# Recognizing a mixed polar and nonpolar surface on a DUF2093 protein

A surface that mixes aromatic and aliphatic side chains with charges and exposed backbone poses a double problem: a partner has to cover the oily groups while compensating any polar group that it strips of water. Here that surface belonged to a DUF2093 domain-containing protein from Alphaproteobacteria, and the partner was an 80-residue minibinder.

Target sequence, possibly one domain of the protein: MLMSSSEKAAKLYYGASSFRVLRPGQHVICAVSAEVIPLEELRYWSAEHQEAYASAEIATRRLLGEG

Starting binder: SNPNLKKISRDSLLKLFKAADKNSKETGIKLGNLLMGIDFKNATKEDLERLIKEAEEEVGKEDPEAFKAFKEALEEVINS

A model of the two together, with the target as the first chain:
Amino acid sequence: MLMSSSEKAAKLYYGASSFRVLRPGQHVICAVSAEVIPLEELRYWSAEHQEAYASAEIATRRLLGEG
Amino acid sequence: SNPNLKKISRDSLLKLFKAADKNSKETGIKLGNLLMGIDFKNATKEDLERLIKEAEEEVGKEDPEAFKAFKEALEEVINS
């Protein structure tokens, strides 16, 4: 029933204020924590790094260069 | 210390993201992405003042309370 989160992930292109769907899917994966982020709940990403983040705390750490 | 801006702490930056998230998801995304576009290692006061103007343009009419909170948080960084 359940599949690997990465197998159903959408592929997005991240812009400064919005993202564009490159491949349809229901979610993306946080680049830092590997948490599943439904597209309707996605709030944090980096256009520079083309990464999604699960939380403000994770985004903050990434912006400060913490991995 | 940096004569233009202090090195931004994790707590200060998290406060900025929290200010971005106070209201609607759409407002939070816009403000959060403005923050993600800043190179805080090299940012000047002028860069952050410009960010305040961009935030006003993006959300100032639609969500003035979110903009106000965001501006206040940025001003704390600028004036610290």
């Amino acid at each position: 029933m359940l599949m690997s989160s990465s197998e159903k992930a959408a592929k997005l292109y991240y812009g400064a204020s919005s993202f564009r769907v490159l491949r349809p899917g229901q979610h993306v994966i946080c680049a830092v924590s590997a948490e599943v982020i439904p597209l309707e709940e996605l709030r944090y990403w980096s256009a520079e790094h083309q990464e999604a983040y699960a939380s403000a705390e994770i985004a903050t750490r990434r912006l400060l260069g913490e991995g | 210390s940096n004569p233009n801006l202090k090195k931004i702490s994790r707590d200060s930056l998290l406060k900025l993201f929290k200010a971005a998230d106070k209201n609607s998801k759409e407002t939070g995304i816009k403000l959060g992405n403005l923050l993600m576009g800043i190179d805080f290692k090299n940012a000047t006061k002028e860069d952050l003042e410009r960010l305040i103007k961009e935030a006003e343009e993006e959300v100032g009419k639609e969500d003035p309370e979110a903009f106000k909170a965001f501006k206040e948080a940025l001003e704390e960084v600028i004036n610290s």

All structures and binding outcomes described here were computed predictions, and none was measured in an experiment. Each mutant was made from the current lead, the best design to that point, and compared with it. Substitutions always refer to the binder.

## Position 21 in the first helix

The first mutant, D21→R, reversed a charge in the binder's first helix. The starting design could not be placed reliably on the target, so the contacts of all its residues were unknown. The modelled interaction got weaker. The mutant's placement was also uncertain, leaving no structural explanation.

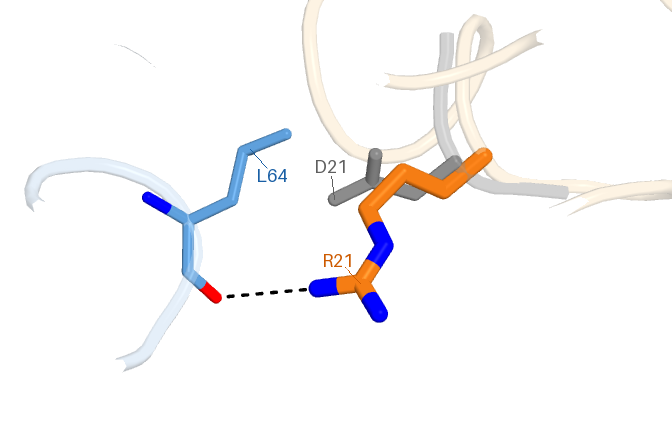
D21→R near target L64, with the old binder laid onto the new pose, the old side chain in gray, the new one in orange and the target in blue. In every panel, a dashed line is a polar contact in that particular model; the text follows the consensus of the predictions, so the two can differ.

D21→L exchanged the same carboxylate for a hydrocarbon of similar shape. This brought a predicted loss, again without a dependable pose. Shape alone apparently could not replace the aspartate.

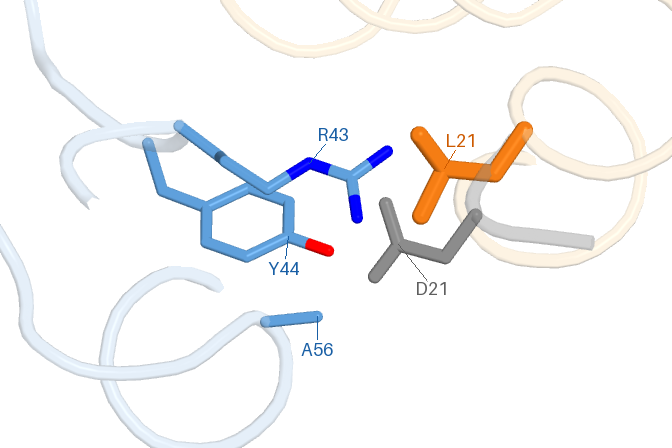
D21→L beside target R43, Y44 and A56.

D21→Y/N33→F put aromatic rings in place of small polar groups in the first and second helices. Predicted binding weakened. No trustworthy contacts emerged, and the effects of the two rings could not be separated.

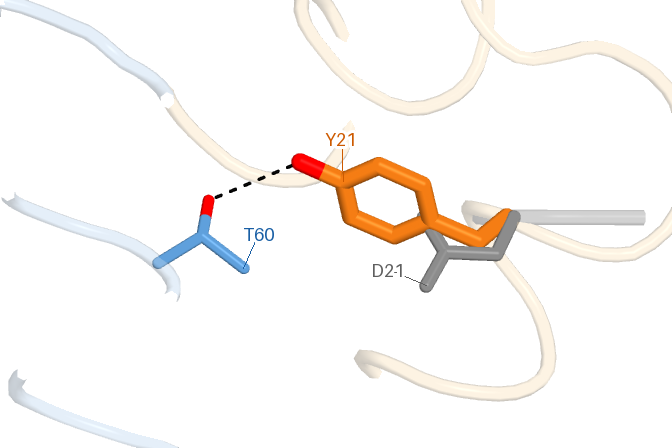
D21→Y near target T60, with the old binder laid onto the new pose.

D21→Q/S24→G combined a neutral amide at position 21 with a flexible glycine in the following loop. The result was a predicted loss, with the pose unresolved. Polarity without charge may have been insufficient, although the glycine could also have been responsible.

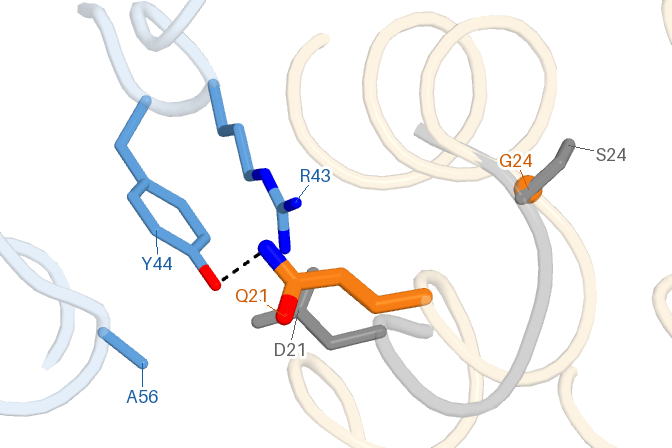
D21→Q/S24→G with target R43, Y44 and A56.

In D21→I/S24→E, the helix exchanged its acid for a branched hydrocarbon and the loop acquired an acid. The modelled interaction weakened, and its geometry stayed uncertain. Every mutant lacking D21 had fared worse, suggesting that a carboxylate was useful at that particular position.

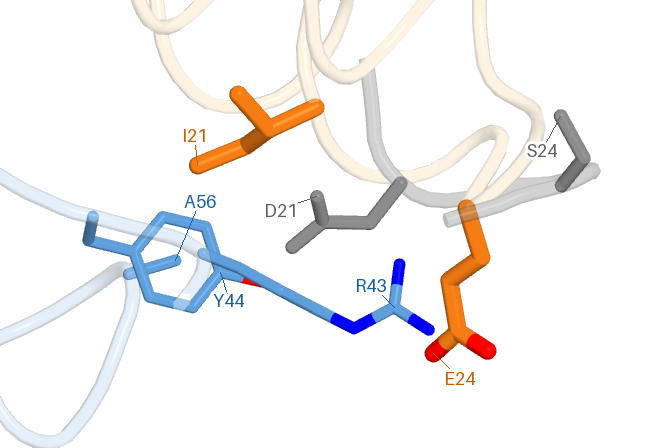
D21→I/S24→E with target R43, Y44 and A56.

## The amino-terminal loop and the two helices

I8→V/L35→I shortened a loop residue and shifted a side-chain branch in the second helix, still on the starting design. Predicted binding was essentially unchanged, and the pair was not kept. V8 only grazed target L64, as I35 did target L63, consistent with conservative changes at the interface's edge.

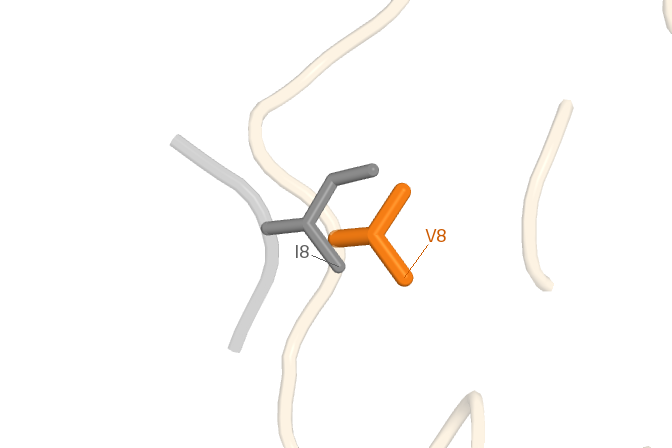
I8→V, with no target residue close enough to be drawn.

F17→V/K25→Y removed a ring from the first helix and replaced a lysine with a ring in the second. A predicted loss followed. Without a credible pose, no contact could account for it.

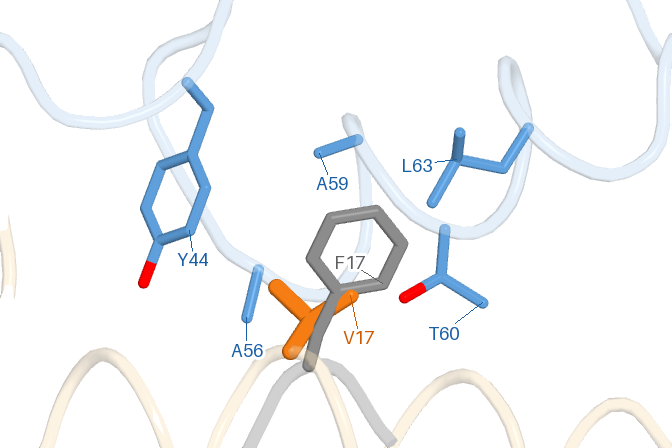
F17→V with target Y44, A56, A59, T60 and L63.

P3→S/D11→E replaced a loop proline and lengthened an acid in the first helix. The modelled interaction stayed about as strong, and the starting design remained the current lead. Neither new residue touched the target consistently, which probably explained the indifference.

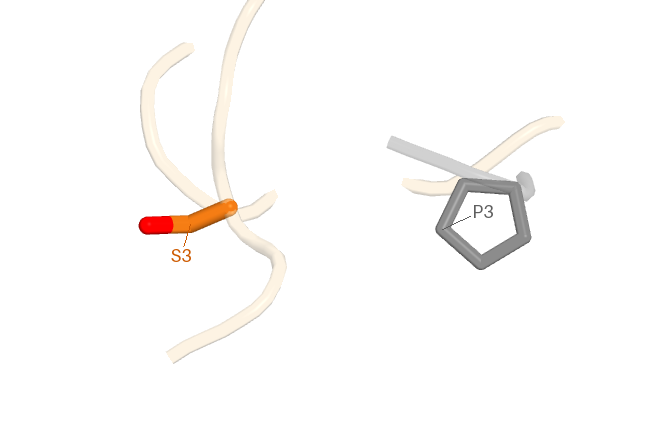
P3→S, with the old binder laid onto the new pose and no target residue near enough to show.

G32→S gave a side chain to a glycine in the second helix whose surroundings were likewise unknown. It produced a predicted gain and became the current lead. The binder now had a defined pose, with S32 resting against target Y44. Serine may have filled a small gap beside the ring, or steadied the helix by replacing flexible glycine.

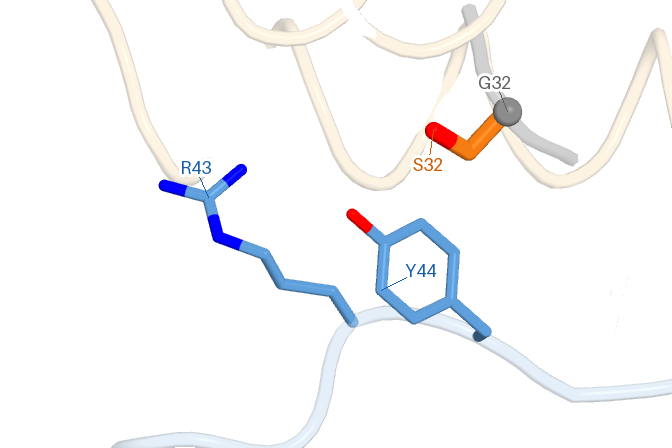
G32→S beside target R43 and Y44.

## The face opposite target Y44, W45 and L63

F17→V/M36→L altered a hydrophobic residue in each of these helices. In the current lead, F17 lay against target Y44, A56, A59 and L63, and M36 against target W45, Y53 and L63. The modelled interaction got weaker, and the pose became unreliable. Valine was probably too short to span the space filled by the ring, an inference that also fitted F17→V/K25→Y, although neither mutant isolated it.

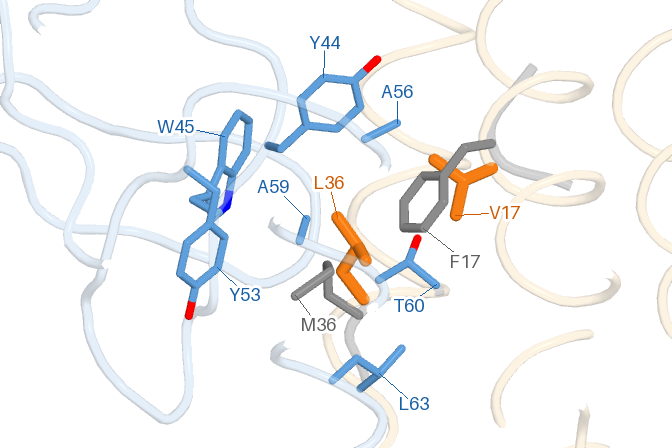
F17→V/M36→L among target Y44, W45, Y53, A56, A59 and L63.

F17→R/K30→M put a charge into that same largely nonpolar patch and replaced a second-helix lysine that had no lasting target contact. The predicted loss was large, and the binder could no longer be placed with confidence. The cost of burying arginine's charge was a likely cause, though a contribution from M30 could not be excluded.

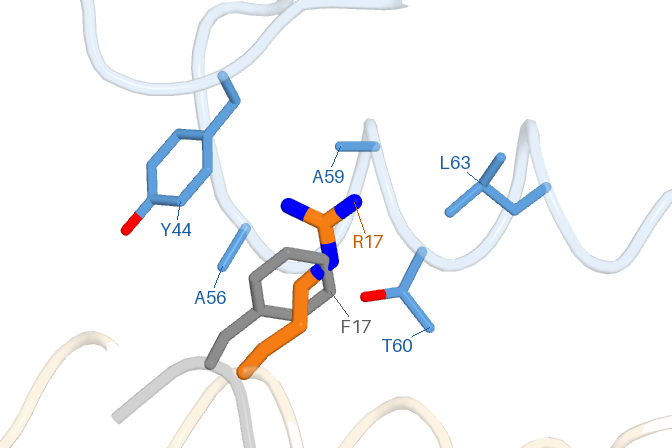
F17→R with target Y44, A56, A59, T60 and L63.

I29→V/S32→A trimmed the second helix where I29 met target R43 and W45 and S32 met target Y44. Binding weakened in the model. Both smaller residues kept the same partners, so the contacts did not explain the result. Losing a methylene group and a hydroxyl may simply have loosened the fit.

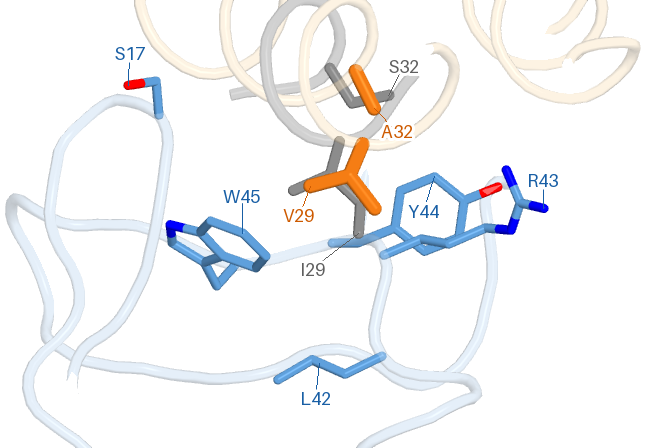
I29→V/S32→A with target S17, L42, R43, Y44 and W45.

## The rim around target L63 and L64

I8→Q/L35→K introduced an amide and a charge where I8 had brushed target L64 and L35 had brushed target L63. The modelled interaction became much weaker, with no settled pose. Such light contacts hardly explained so large an effect. Since valine and isoleucine had been tolerated here in the starting design, one or both positions may have needed hydrocarbon to support the binder's own fold.

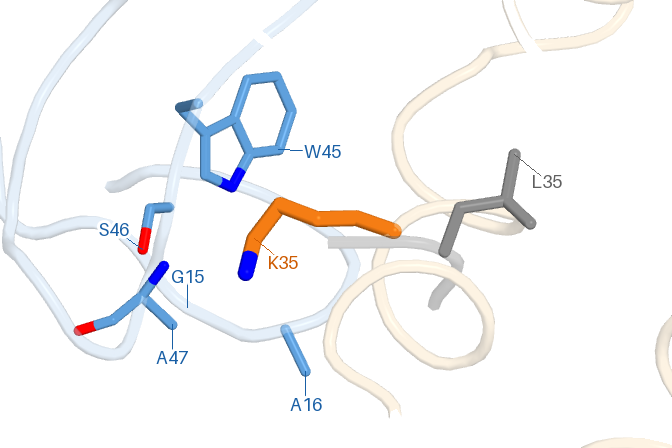
L35→K with target G15, A16, W45, S46 and A47.

P3→H/F40→W changed two loop residues: P3 had no persistent partner, whereas F40 leaned on target L63. The pair gave a predicted gain and was carried forward. H3 made no steady contact, and W40 only skimmed target L63 and L64.

Elsewhere, binder K18 gained a salt bridge to target E57, S32 reached target R43, and M36 reached target Y44. Binder L13 and F17 lost contact with target L63 and A59, respectively, and K25 lost a hydrogen bond to the backbone of target E40. The larger ring may have helped by reseating the binder, but neither substitution was tested alone.

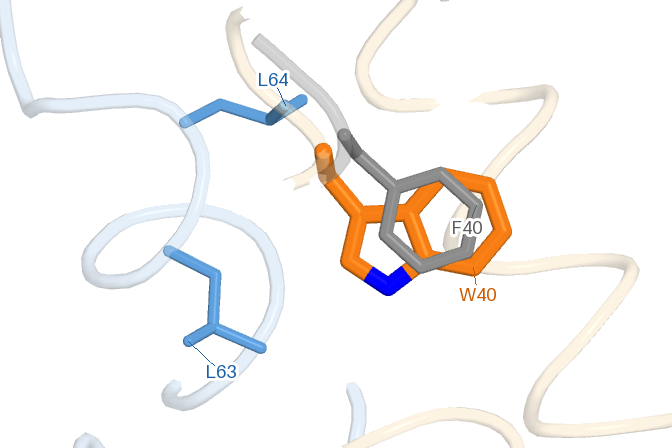
F40→W near target L63 and L64, with the old binder laid onto the new pose.

N33→I/W40→L replaced the second-helix asparagine lying against target W45 and the tryptophan at the edge of target L63 and L64. A large predicted loss resulted, and the pose became uncertain. Isoleucine lacked the amide's capacity for hydrogen bonding and leucine lacked the indole's breadth, so either could have been at fault.

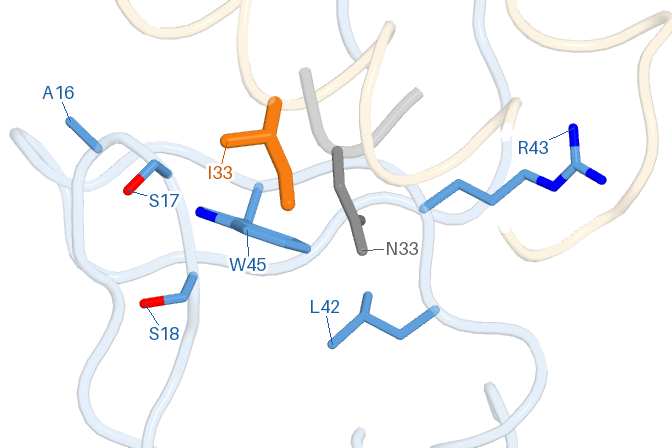
N33→I with target A16, S17, S18, L42, R43 and W45.

## The second helix along target residues 39 to 46

K22→A/M36→I removed a loop lysine with no stable target contact and reshaped the methionine touching target Y44, W45 and L63. The modelled interaction got stronger, making this mutant the current lead. A22 had no steady partner, while I36 kept the methionine's neighbors and added target S46.

The L13, F17 and K25 contacts lost with P3→H/F40→W returned. In exchange, binder S32 left target R43, binder G37 lost a backbone hydrogen bond with target A16, and binder K41 lost a salt bridge with target E48. The compact isoleucine may have seated the helix better, though A22 could have contributed. The earlier leucine at position 36 offered no clean comparison, having arrived with F17→V.

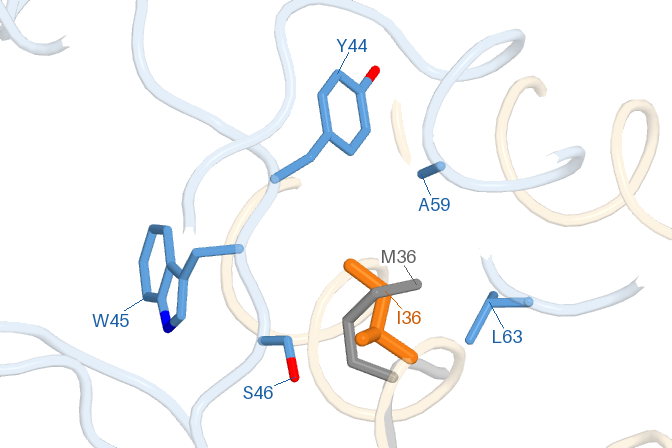
M36→I among target Y44, W45, S46, A59 and L63, with the old binder laid onto the new pose.

A19→V/K25→R enlarged a first-helix alanine that had no regular target contact and replaced the lysine that lay against target R43 and hydrogen-bonded to the backbone of target E40. The outcome was a predicted gain, and both substitutions were kept. V19 did not engage the target. R25 rested on target E40 and hydrogen-bonded to the backbone of target L39, E40 and L42. Its broad guanidinium group, well suited to clustered carbonyls, probably outweighed repulsion from nearby target R43, although an indirect effect of V19 remained possible.

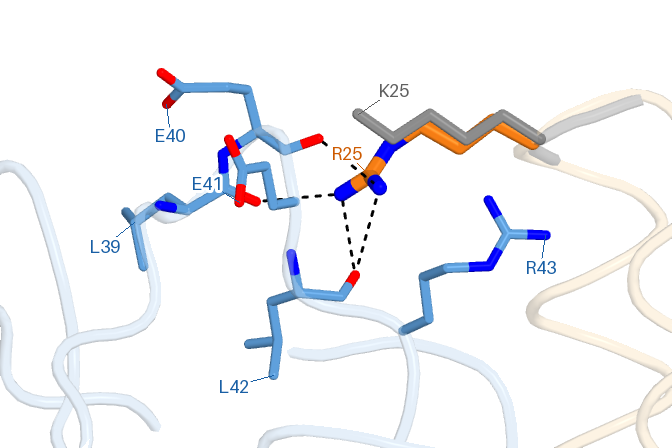
K25→R with target L39, E40, E41, L42 and R43.

## The assembled interface

The best design overall had this sequence: SNHNLKKISRDSLLKLFKVADANSRETGIKLSNLLIGIDWKNATKEDLERLIKEAEEEVGKEDPEAFKAFKEALEEVINS

It carried P3→H/A19→V/K22→A/K25→R/G32→S/M36→I/F40→W. Its modelled interaction was far stronger than that of the starting design, and its interface was predicted with confidence.

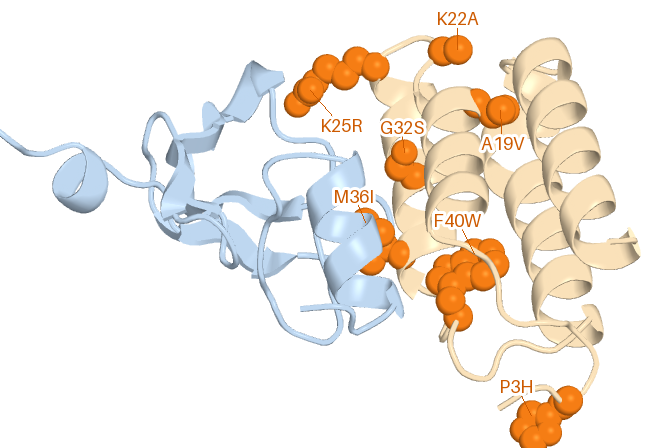
The whole final complex, with the target in pale blue, the binder in pale orange and the side chains that differ from the start as orange spheres.

The predictions favored a nonpolar center, built from an aromatic F17 against target Y44, A56 and L63 and a branched I36 against target Y44, W45, S46 and L63. Around it, binder L13 covered target T60, L63 and L64, binder L14 met target A56 and E57, and binder W40 settled on target L63. Binder I29 and the small S32 fitted along target R43 to W45.

They also favored specific polar partners around this center. Binder D21 formed a salt bridge with target R43 and a hydrogen bond with target Y44, a plausible reason why its replacements had fared poorly. Binder R10 paired with target E66, R25 donated hydrogen bonds to the target's backbone, and N33 bonded to the backbone of target R43 and W45.

Although mostly drawn from paired substitutions, the predictions argued against shrinking or charging position 17, trimming 29 and 32 together, or making 8 and 35 both polar. They favored keeping an acid at 21, an arginine at 25, an amide at 33 and a large ring at 40, around a closely fitted hydrophobic center.